Side-chain recognition between a nanobody and a DUF3052 protein

The target is a DUF3052 domain-containing protein from Actinomycetota, and the sequence shown may be a single domain of it. Every structure and outcome described here is computed, and none rests on a binding measurement.

Target sequence: MSVISKLQIKPGQSVVVLGKPDDVQLEIEAAGDAAAADAVLAFVTTSGDLLGTDAQAALAAARRDALAWVAYPKGGKLGTDLNRDTLAAALSERGVRPVRQVAIDDTWSALRFRPGD

Starting nanobody (VHH): QVQLQESGGGLVQAGGSLRLSCTTSGFTSSRGLLSWFRQAPGEEREFVGEILWFGGATRYADSVKGRFTISRDNAKNTFYLQMNSLKTEDTAVYYCARENFSLGATGPDGYDPWGQGTQVTVSS

The two are predicted to dock like this:
């Protein structure tokens, strides 16, 4: 299953990809404004990155119930202090709730967020 | 109701230090993202720094990086702004505020509630 299909991105939907490392291969043409995109995929490496503009764009997308994904390193790779549970807990404090996780590649997973309760 | 109250402001000489406190109350679950802002006379409120309560991640305005530190104390429901190497430019009323994601705005308009403010005056 392709990464696009795992991310639930349908044909014709606009996608913005933020903070993607150069060595991550995605068959996604990022275009447009994150505030209006149908899908936002933001890469974060550490909990400090959750305060940056890329994470804020993904949070805003989640709050309007767009396809909002936050990618983080698996298994402590890249020196991350994040995992699925800590990412979910941190962002659950910001008006969103985790609903799905997928693997992007050997290094990165992504967690999808929707509006909180 | 969620309430915030600043304390610890005062007069300090340039190069000195001061610690502000923001006591939080009325939370039923999480505190979320809490921030310090400041406002000098005749100016708009300026972001100083913020803390994500879960995990303690912090971020700072460039003008204060390396001089100011935000921390929290879960047991006291309080977060702090430690200000070192103070400059006359740091003179302002300092406010604490909580992100309110229901407001749908960026910058100061995305925060509610706010504390009443505490004056910091840095003399040369």
């Amino acid at each position: 299953m392709s990464v696009i299909s795992k991310l639930q991105i349908k044909p014709g939907q606009s996608v913005v990809v933020l903070g993607k490392p150069d060595d991550v291969q995605l068959e996604i043409e990022a275009a447009g404004d994150a505030a209006a995109a149908d899908a936002v995929l933001a890469f974060v490496t550490t909990s400090g990155d959750l305060l940056g503009t890329d994470a804020q764009a993904a949070l805003a997308a989640a709050r309007r119930d767009a396809l909002a994904w936050v990618a983080y390193p698996k298994g402590g790779k890249l020196g991350t202090d994040l995992n699925r549970d800590t990412l979910a807990a941190a962002l659950s404090e910001r008006g969103v709730r985790p609903v799905r996780q997928v693997a992007i590649d050997d290094t990165w997973s992504a967690l999808r967020f929707r509006p909180g309760d | 109701q969620v309430q915030l109250q600043e304390s610890g402001g005062g007069l300090v000489q340039a190069g000195g230090s001061l610690r502000l406190s923001c006591t939080t109350s009325g939370f039923t679950s999480s505190r979320g993202l809490l921030s310090w802002f400041r406002q000098a006379p005749g100016e708009e409120r300026e972001f100083v720094g913020e803390i994500l309560w879960f995990g303690g991640a912090t971020r700072y305005a460039d003008s204060v990086k390396g001089r100011f530190t935000i921390s929290r104390d879960n047991a006291k429901n309080t977060f702090y702004l430690q200000m070192n190497s103070l400059k006359t430019e740091d003179t302002a009323v300092y406010y604490c505020a909580r992100e309110n994601f229901s407001l749908g705005a960026t910058g100061p308009d995305g925060y509610d509630p706010w504390g009443q403010g505490t004056q910091v005056t840095v003399s040369s």

Residues are numbered sequentially along each chain, not by an antibody scheme. The starting design meets a largely helical patch of the target with all three binding loops. In CDR1, Ser30 lies against target Glu93 and Leu33 against target Arg94. In CDR2, Phe54 covers Thr86, Ala89 and Ala90 on one target helix, while Ala57 meets Ser47 and Leu51 on another, and the binder's Arg59 also rests on that leucine. In CDR3, Glu99 forms a salt bridge with target Arg94, and Phe101 sits against target Arg63, Arg94 and Gly95.

Each variant carries one swap and is compared with the reference, the best design up to that point.

1. Tyrosine goes in place of Leu33, the CDR1 residue that touches target Arg94. The swap is predicted to impair binding severely, and leucine stays. No reliable bound arrangement emerges, so new contacts cannot be assigned. A plausible reading is that the long, rigid ring does not fit the space the leucine occupies.

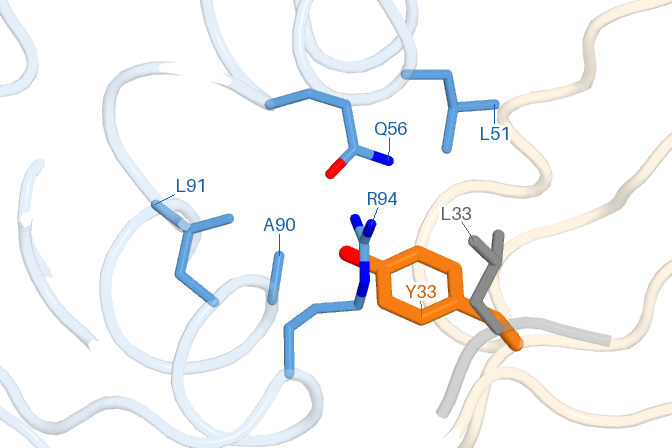
Tyrosine (new side chain, orange) in place of Leu33 (old side chain, gray) is overlaid on the reference pose, with target Leu51, Gln56, Ala90, Leu91 and Arg94 in blue. Dashes in these pictures mark polar contacts in a single prediction; some don't hold up in repeat predictions, and the text doesn't count them.

2. This variant has tryptophan in place of Phe101, whose ring in CDR3 meets target Arg63, Arg94 and Gly95. The modelled interface improves, and the variant becomes the reference. Trp101 keeps both arginines but leaves the glycine, and the binder's Leu33 loses its contact with target Arg94. Arginine offers a flat guanidinium group and an aliphatic stem, both good partners for an aromatic face, and the broader indole probably covers them better.

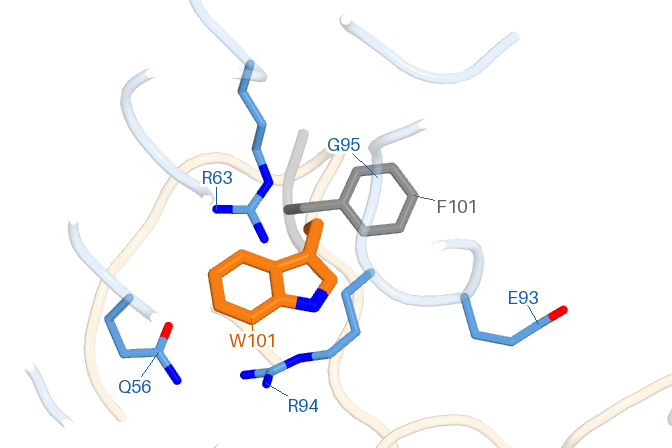
Tryptophan in place of Phe101 is shown with target Gln56, Arg63, Glu93, Arg94 and Gly95.

3. In CDR2, leucine stands in place of Phe54, which lies across target Thr86, Ala89 and Ala90. Predicted binding is essentially unchanged, and the reference keeps phenylalanine. Leucine holds the two alanines and gives up the threonine, while the binder's Ala57 regains the contact with target Leu51 seen in the starting design. The small alanine side chains apparently do not require an aromatic partner.

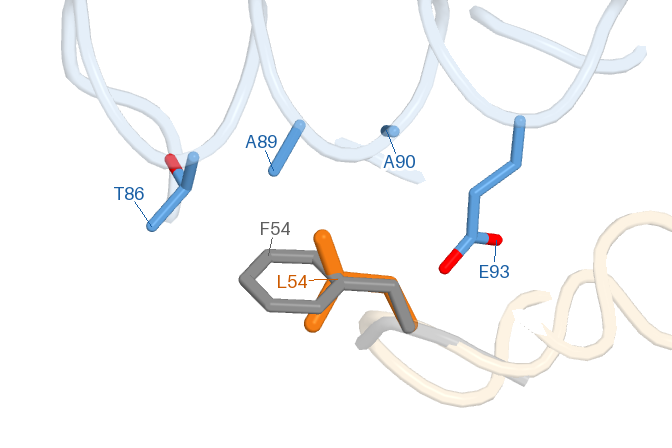
Leucine in place of Phe54 appears beside target Thr86, Ala89, Ala90 and Glu93.

4. Asparagine is put in place of Gly32, a CDR1 residue that only grazes target Glu93. The calculation strongly disfavors the swap, and it is dropped. The nanobody can no longer be placed on the target with confidence. Glycine permits tight spacing and unusual backbone angles, and the loop may depend on either.

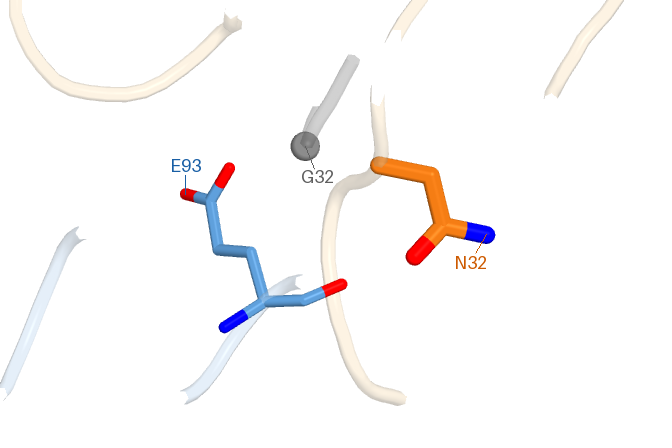
Asparagine in place of Gly32 is drawn with target Glu93.

5. The swap is lysine in place of Arg59, which reaches from CDR2 to target Leu51. The calculation has no real preference, so arginine remains. Lysine rests on the same leucine, suggesting that either long, positively charged side chain can supply the methylene groups for this contact.

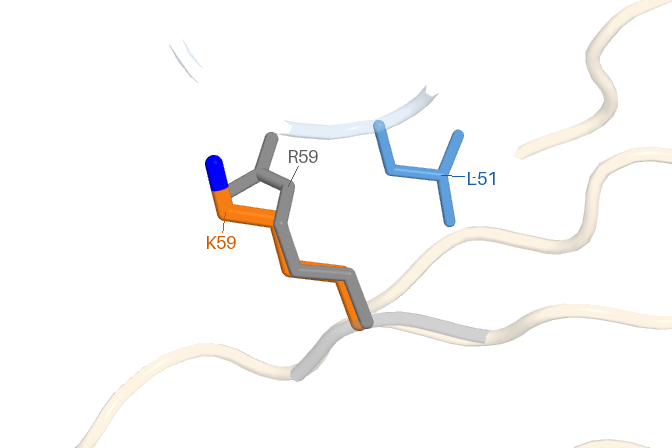
Lysine in place of Arg59 is shown next to target Leu51.

6. Glutamine goes in place of Trp101, the binder's ring against target Arg63 and Arg94. The modelled interface deteriorates sharply, and tryptophan is retained. The variant has no dependable docking position. A flexible amide presumably cannot replace the broad nonpolar face that phenylalanine and tryptophan both present.

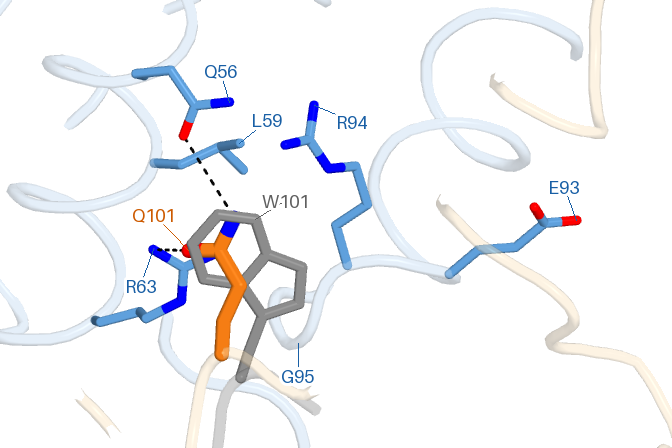
Glutamine in place of Trp101 appears among target Gln56, Leu59, Arg63, Glu93, Arg94 and Gly95.

7. With glutamate in place of Trp101, a negative charge replaces the indole that lies on target Arg63 and Arg94. This is predicted to impair binding greatly, and the reference stands. The model yields no trustworthy complex. Although a carboxylate could in principle pair with either arginine, aromatic packing seems to matter more here than opposite charge.

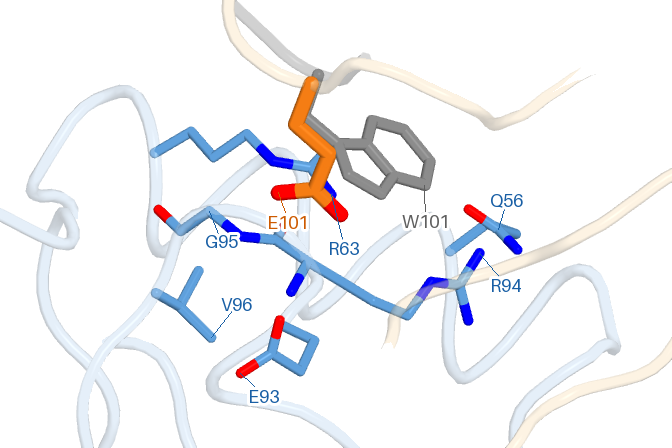
Glutamate in place of Trp101 is overlaid on the reference pose, with target Gln56, Arg63, Glu93, Arg94, Gly95 and Val96.

8. This variant carries tryptophan in place of Thr58, a CDR2 residue in only glancing contact with target Leu51. It is heavily disfavored by the calculation and is set aside. Its bound geometry is too uncertain for contacts to explain the result. The indole may crowd its neighbors, or the local backbone may need the β-branched threonine.

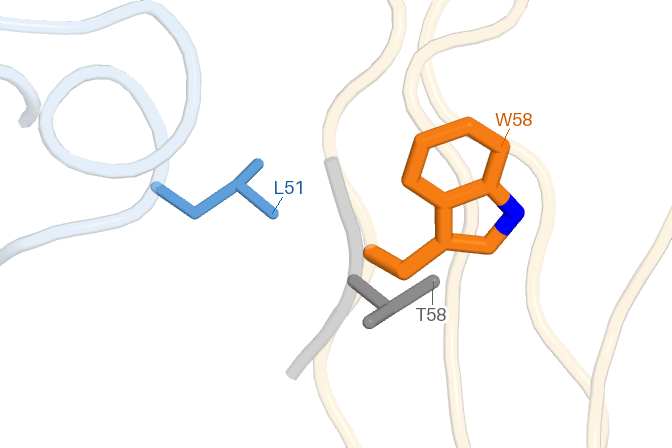
Tryptophan in place of Thr58 is drawn with target Leu51.

9. Leucine is put in place of Gly55, a CDR2 residue with no consistent contact to the target. The modelled interface improves greatly, and Leu55 joins Trp101 in the reference. The new side chain reaches target Ser47 and Ala90, and the binder's Ala57 again picks up target Leu51. Leucine probably fills an empty space between the two target helices, burying surface that glycine leaves uncovered.

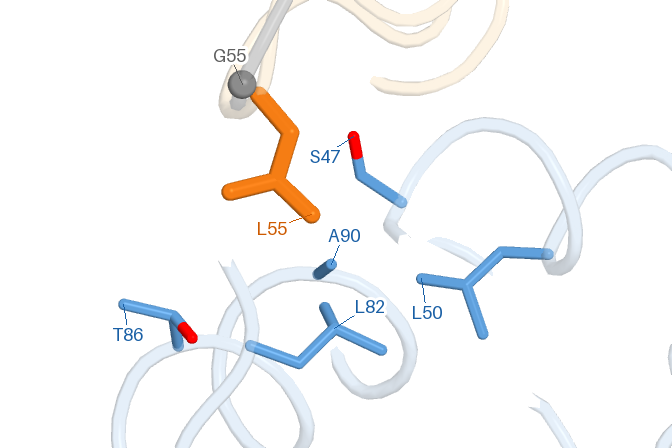
Leucine in place of Gly55 is shown with target Ser47, Leu50, Leu82, Thr86 and Ala90.

10. Valine stands in place of the binder's Arg59, which in the present reference both leans on target Leu51 and hydrogen-bonds to its backbone. The swap is predicted to impair binding and is not kept. Valine still touches the leucine but has no side-chain donor for the hydrogen bond. Given the earlier tolerance of lysine, the position seems to benefit from a long chain with a basic tip.

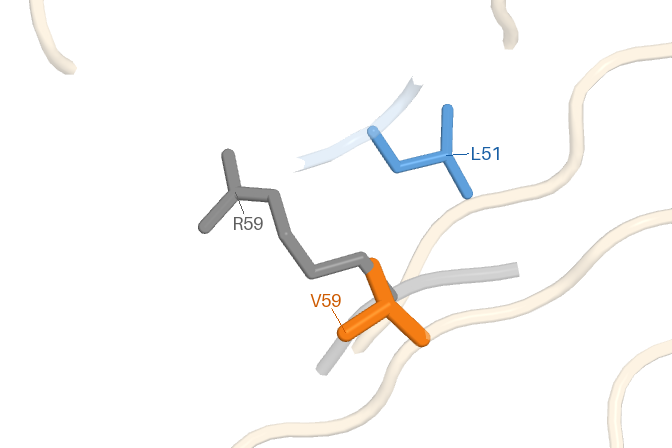
Valine in place of Arg59 appears beside target Leu51.

11. In CDR1, glutamine goes in place of Ser30, which touches target Glu93 and forms a hydrogen bond with it. The modelled interface is about as good as before, and serine stays. Glutamine keeps the contact without the hydrogen bond. That bond may be worth little, as is common where water competes for the same polar groups.

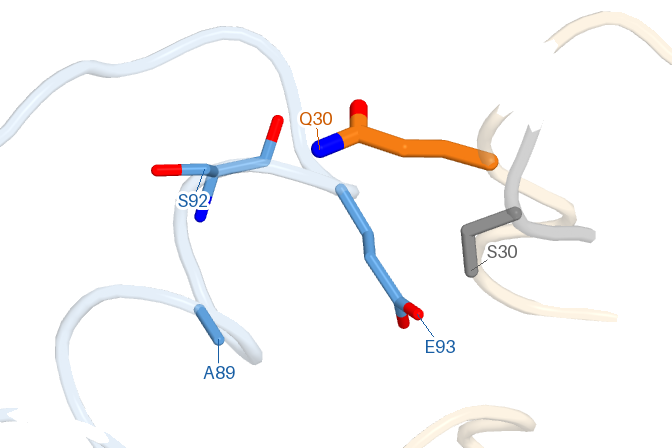
Glutamine in place of Ser30 is drawn with target Ala89, Ser92 and Glu93.

12. The swap is tyrosine in place of Arg59, the binder residue that lies on target Leu51 and bonds to its backbone. The calculation disfavors it, leaving the reference as it is. Like valine, tyrosine preserves the packing and loses the hydrogen bond. Its hydroxyl is a possible donor, but the rigid ring probably cannot position it as a flexible chain would, and the positive charge is also gone.

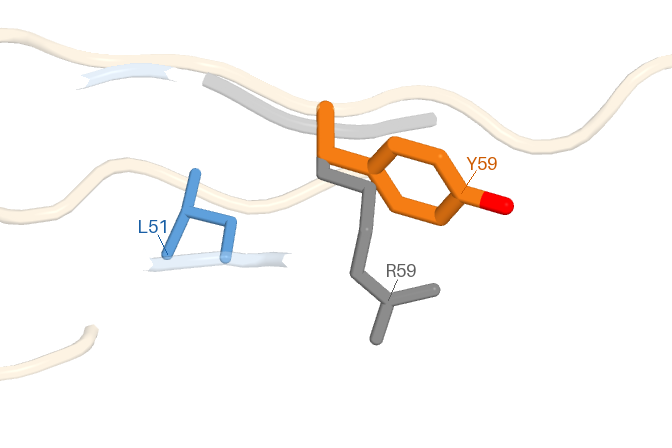
Tyrosine in place of Arg59 is shown next to target Leu51.

13. Serine is put in place of Phe54, the CDR2 ring over target Thr86, Ala89 and Ala90. Predicted binding hardly shifts, and the swap is not carried forward. Serine trades those contacts for a hydrogen bond to target Glu93, and the binder's Leu52 parts from target Leu50. The polar bond may offset the lost packing, or the ring may contribute little to begin with.

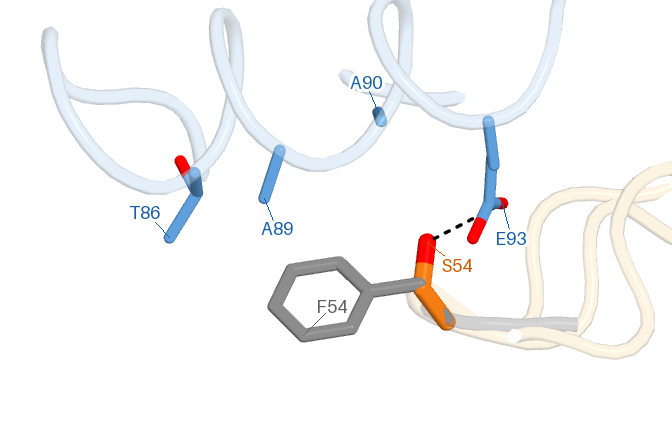
Serine in place of Phe54 appears with target Thr86, Ala89, Ala90 and Glu93.

14. This variant has aspartate in place of Trp101, whose indole now lies against target Arg94 and Gly95. The modelled interface deteriorates drastically, so tryptophan remains. No well-defined binding mode is found. Taken with glutamine and glutamate, the result suggests that CDR3 needs a large ring here as an anchor.

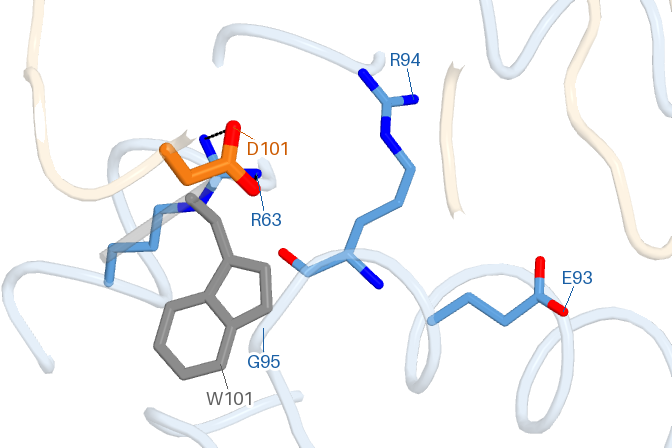
Aspartate in place of Trp101 is drawn among target Arg63, Glu93, Arg94 and Gly95.

15. Leucine goes in place of Phe54, this time beside the binder's Leu55, replacing the ring on target Thr86, Ala89 and Ala90. The swap is predicted to improve binding and enters the reference. As in variant 3, Leu54 touches only the two alanines, so its own contacts do not explain the different outcome. The two backgrounds differ only at position 55, and the smaller side chain may let Leu55 settle toward target Thr86. A swap that is neutral in one setting can thus be worth repeating after a neighbor changes.

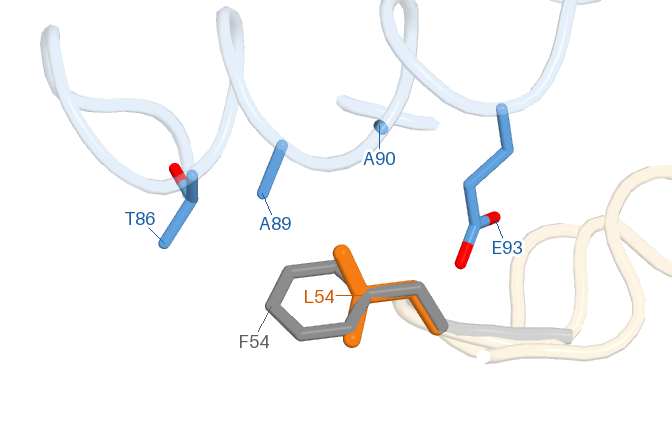
Leucine in place of Phe54 is shown with target Thr86, Ala89, Ala90 and Glu93.

16. Histidine stands in place of Leu55, which now spans target Ser47, Thr86 and Ala90. This variant is disfavored by the calculation, and leucine is kept. His55 meets target Ser47, Leu50 and Ala90 and makes a backbone hydrogen bond with target Glu93. Elsewhere on the binder, Leu33 gains target Leu51, Leu52 exchanges target Leu50 for Ala90 and Glu93, Ser30 loses its packing against target Glu93, and Leu54 leaves target Ala89. The flat, polar imidazole probably suits this mostly nonpolar spot less well than leucine, and the rearranged contacts appear not to compensate.

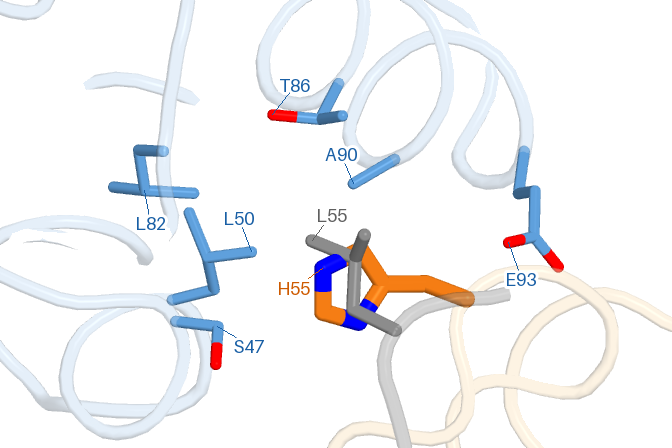
Histidine in place of Leu55 appears among target Ser47, Leu50, Leu82, Thr86, Ala90 and Glu93.

The best design overall is variant 15, which combines leucine in place of Phe54, leucine in place of Gly55 and tryptophan in place of Phe101. It is predicted to bind far better than the starting design, and its interface is modelled with confidence.

Final sequence: QVQLQESGGGLVQAGGSLRLSCTTSGFTSSRGLLSWFRQAPGEEREFVGEILWLLGATRYADSVKGRFTISRDNAKNTFYLQMNSLKTEDTAVYYCARENWSLGATGPDGYDPWGQGTQVTVSS

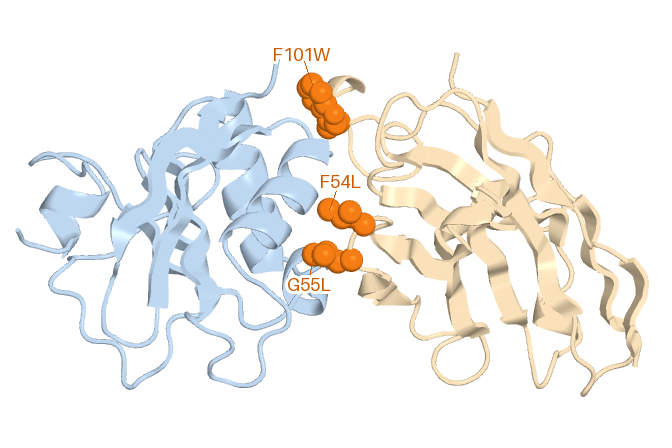
The whole final complex is shown with the target in pale blue, the binder in pale orange and the side chains that differ from the start as orange spheres.

Against this target, the predictions favor a binder with two nonpolar anchors. One is an aromatic ring at position 101, preferably tryptophan, on the target loop around Arg94 and Gly95. The other is leucine at position 55, bridging target Ser47 on one helix and Thr86 and Ala90 on the other. With that leucine present, position 54 does best as a second leucine over target Ala89 and Ala90, although phenylalanine and serine are tolerated.

Around these anchors, the calculation prefers a long, basic side chain at binder position 59, against target Leu51. Position 30 accepts serine or glutamine beside target Glu93. The final model also includes the salt bridge from Glu99 to target Arg94, Leu52 against target Leu50, and Ala57 against target Ser47 and Leu51, but no variant tests what these contribute.

The predictions weigh most heavily against glutamine or an acidic residue at binder position 101, despite the nearby target arginines, and against asparagine at 32, tyrosine at 33 and tryptophan at 58, where the smaller original residues are preferred even though they make little contact in the final model. Less severely, they disfavor histidine at 55 and valine or tyrosine at 59.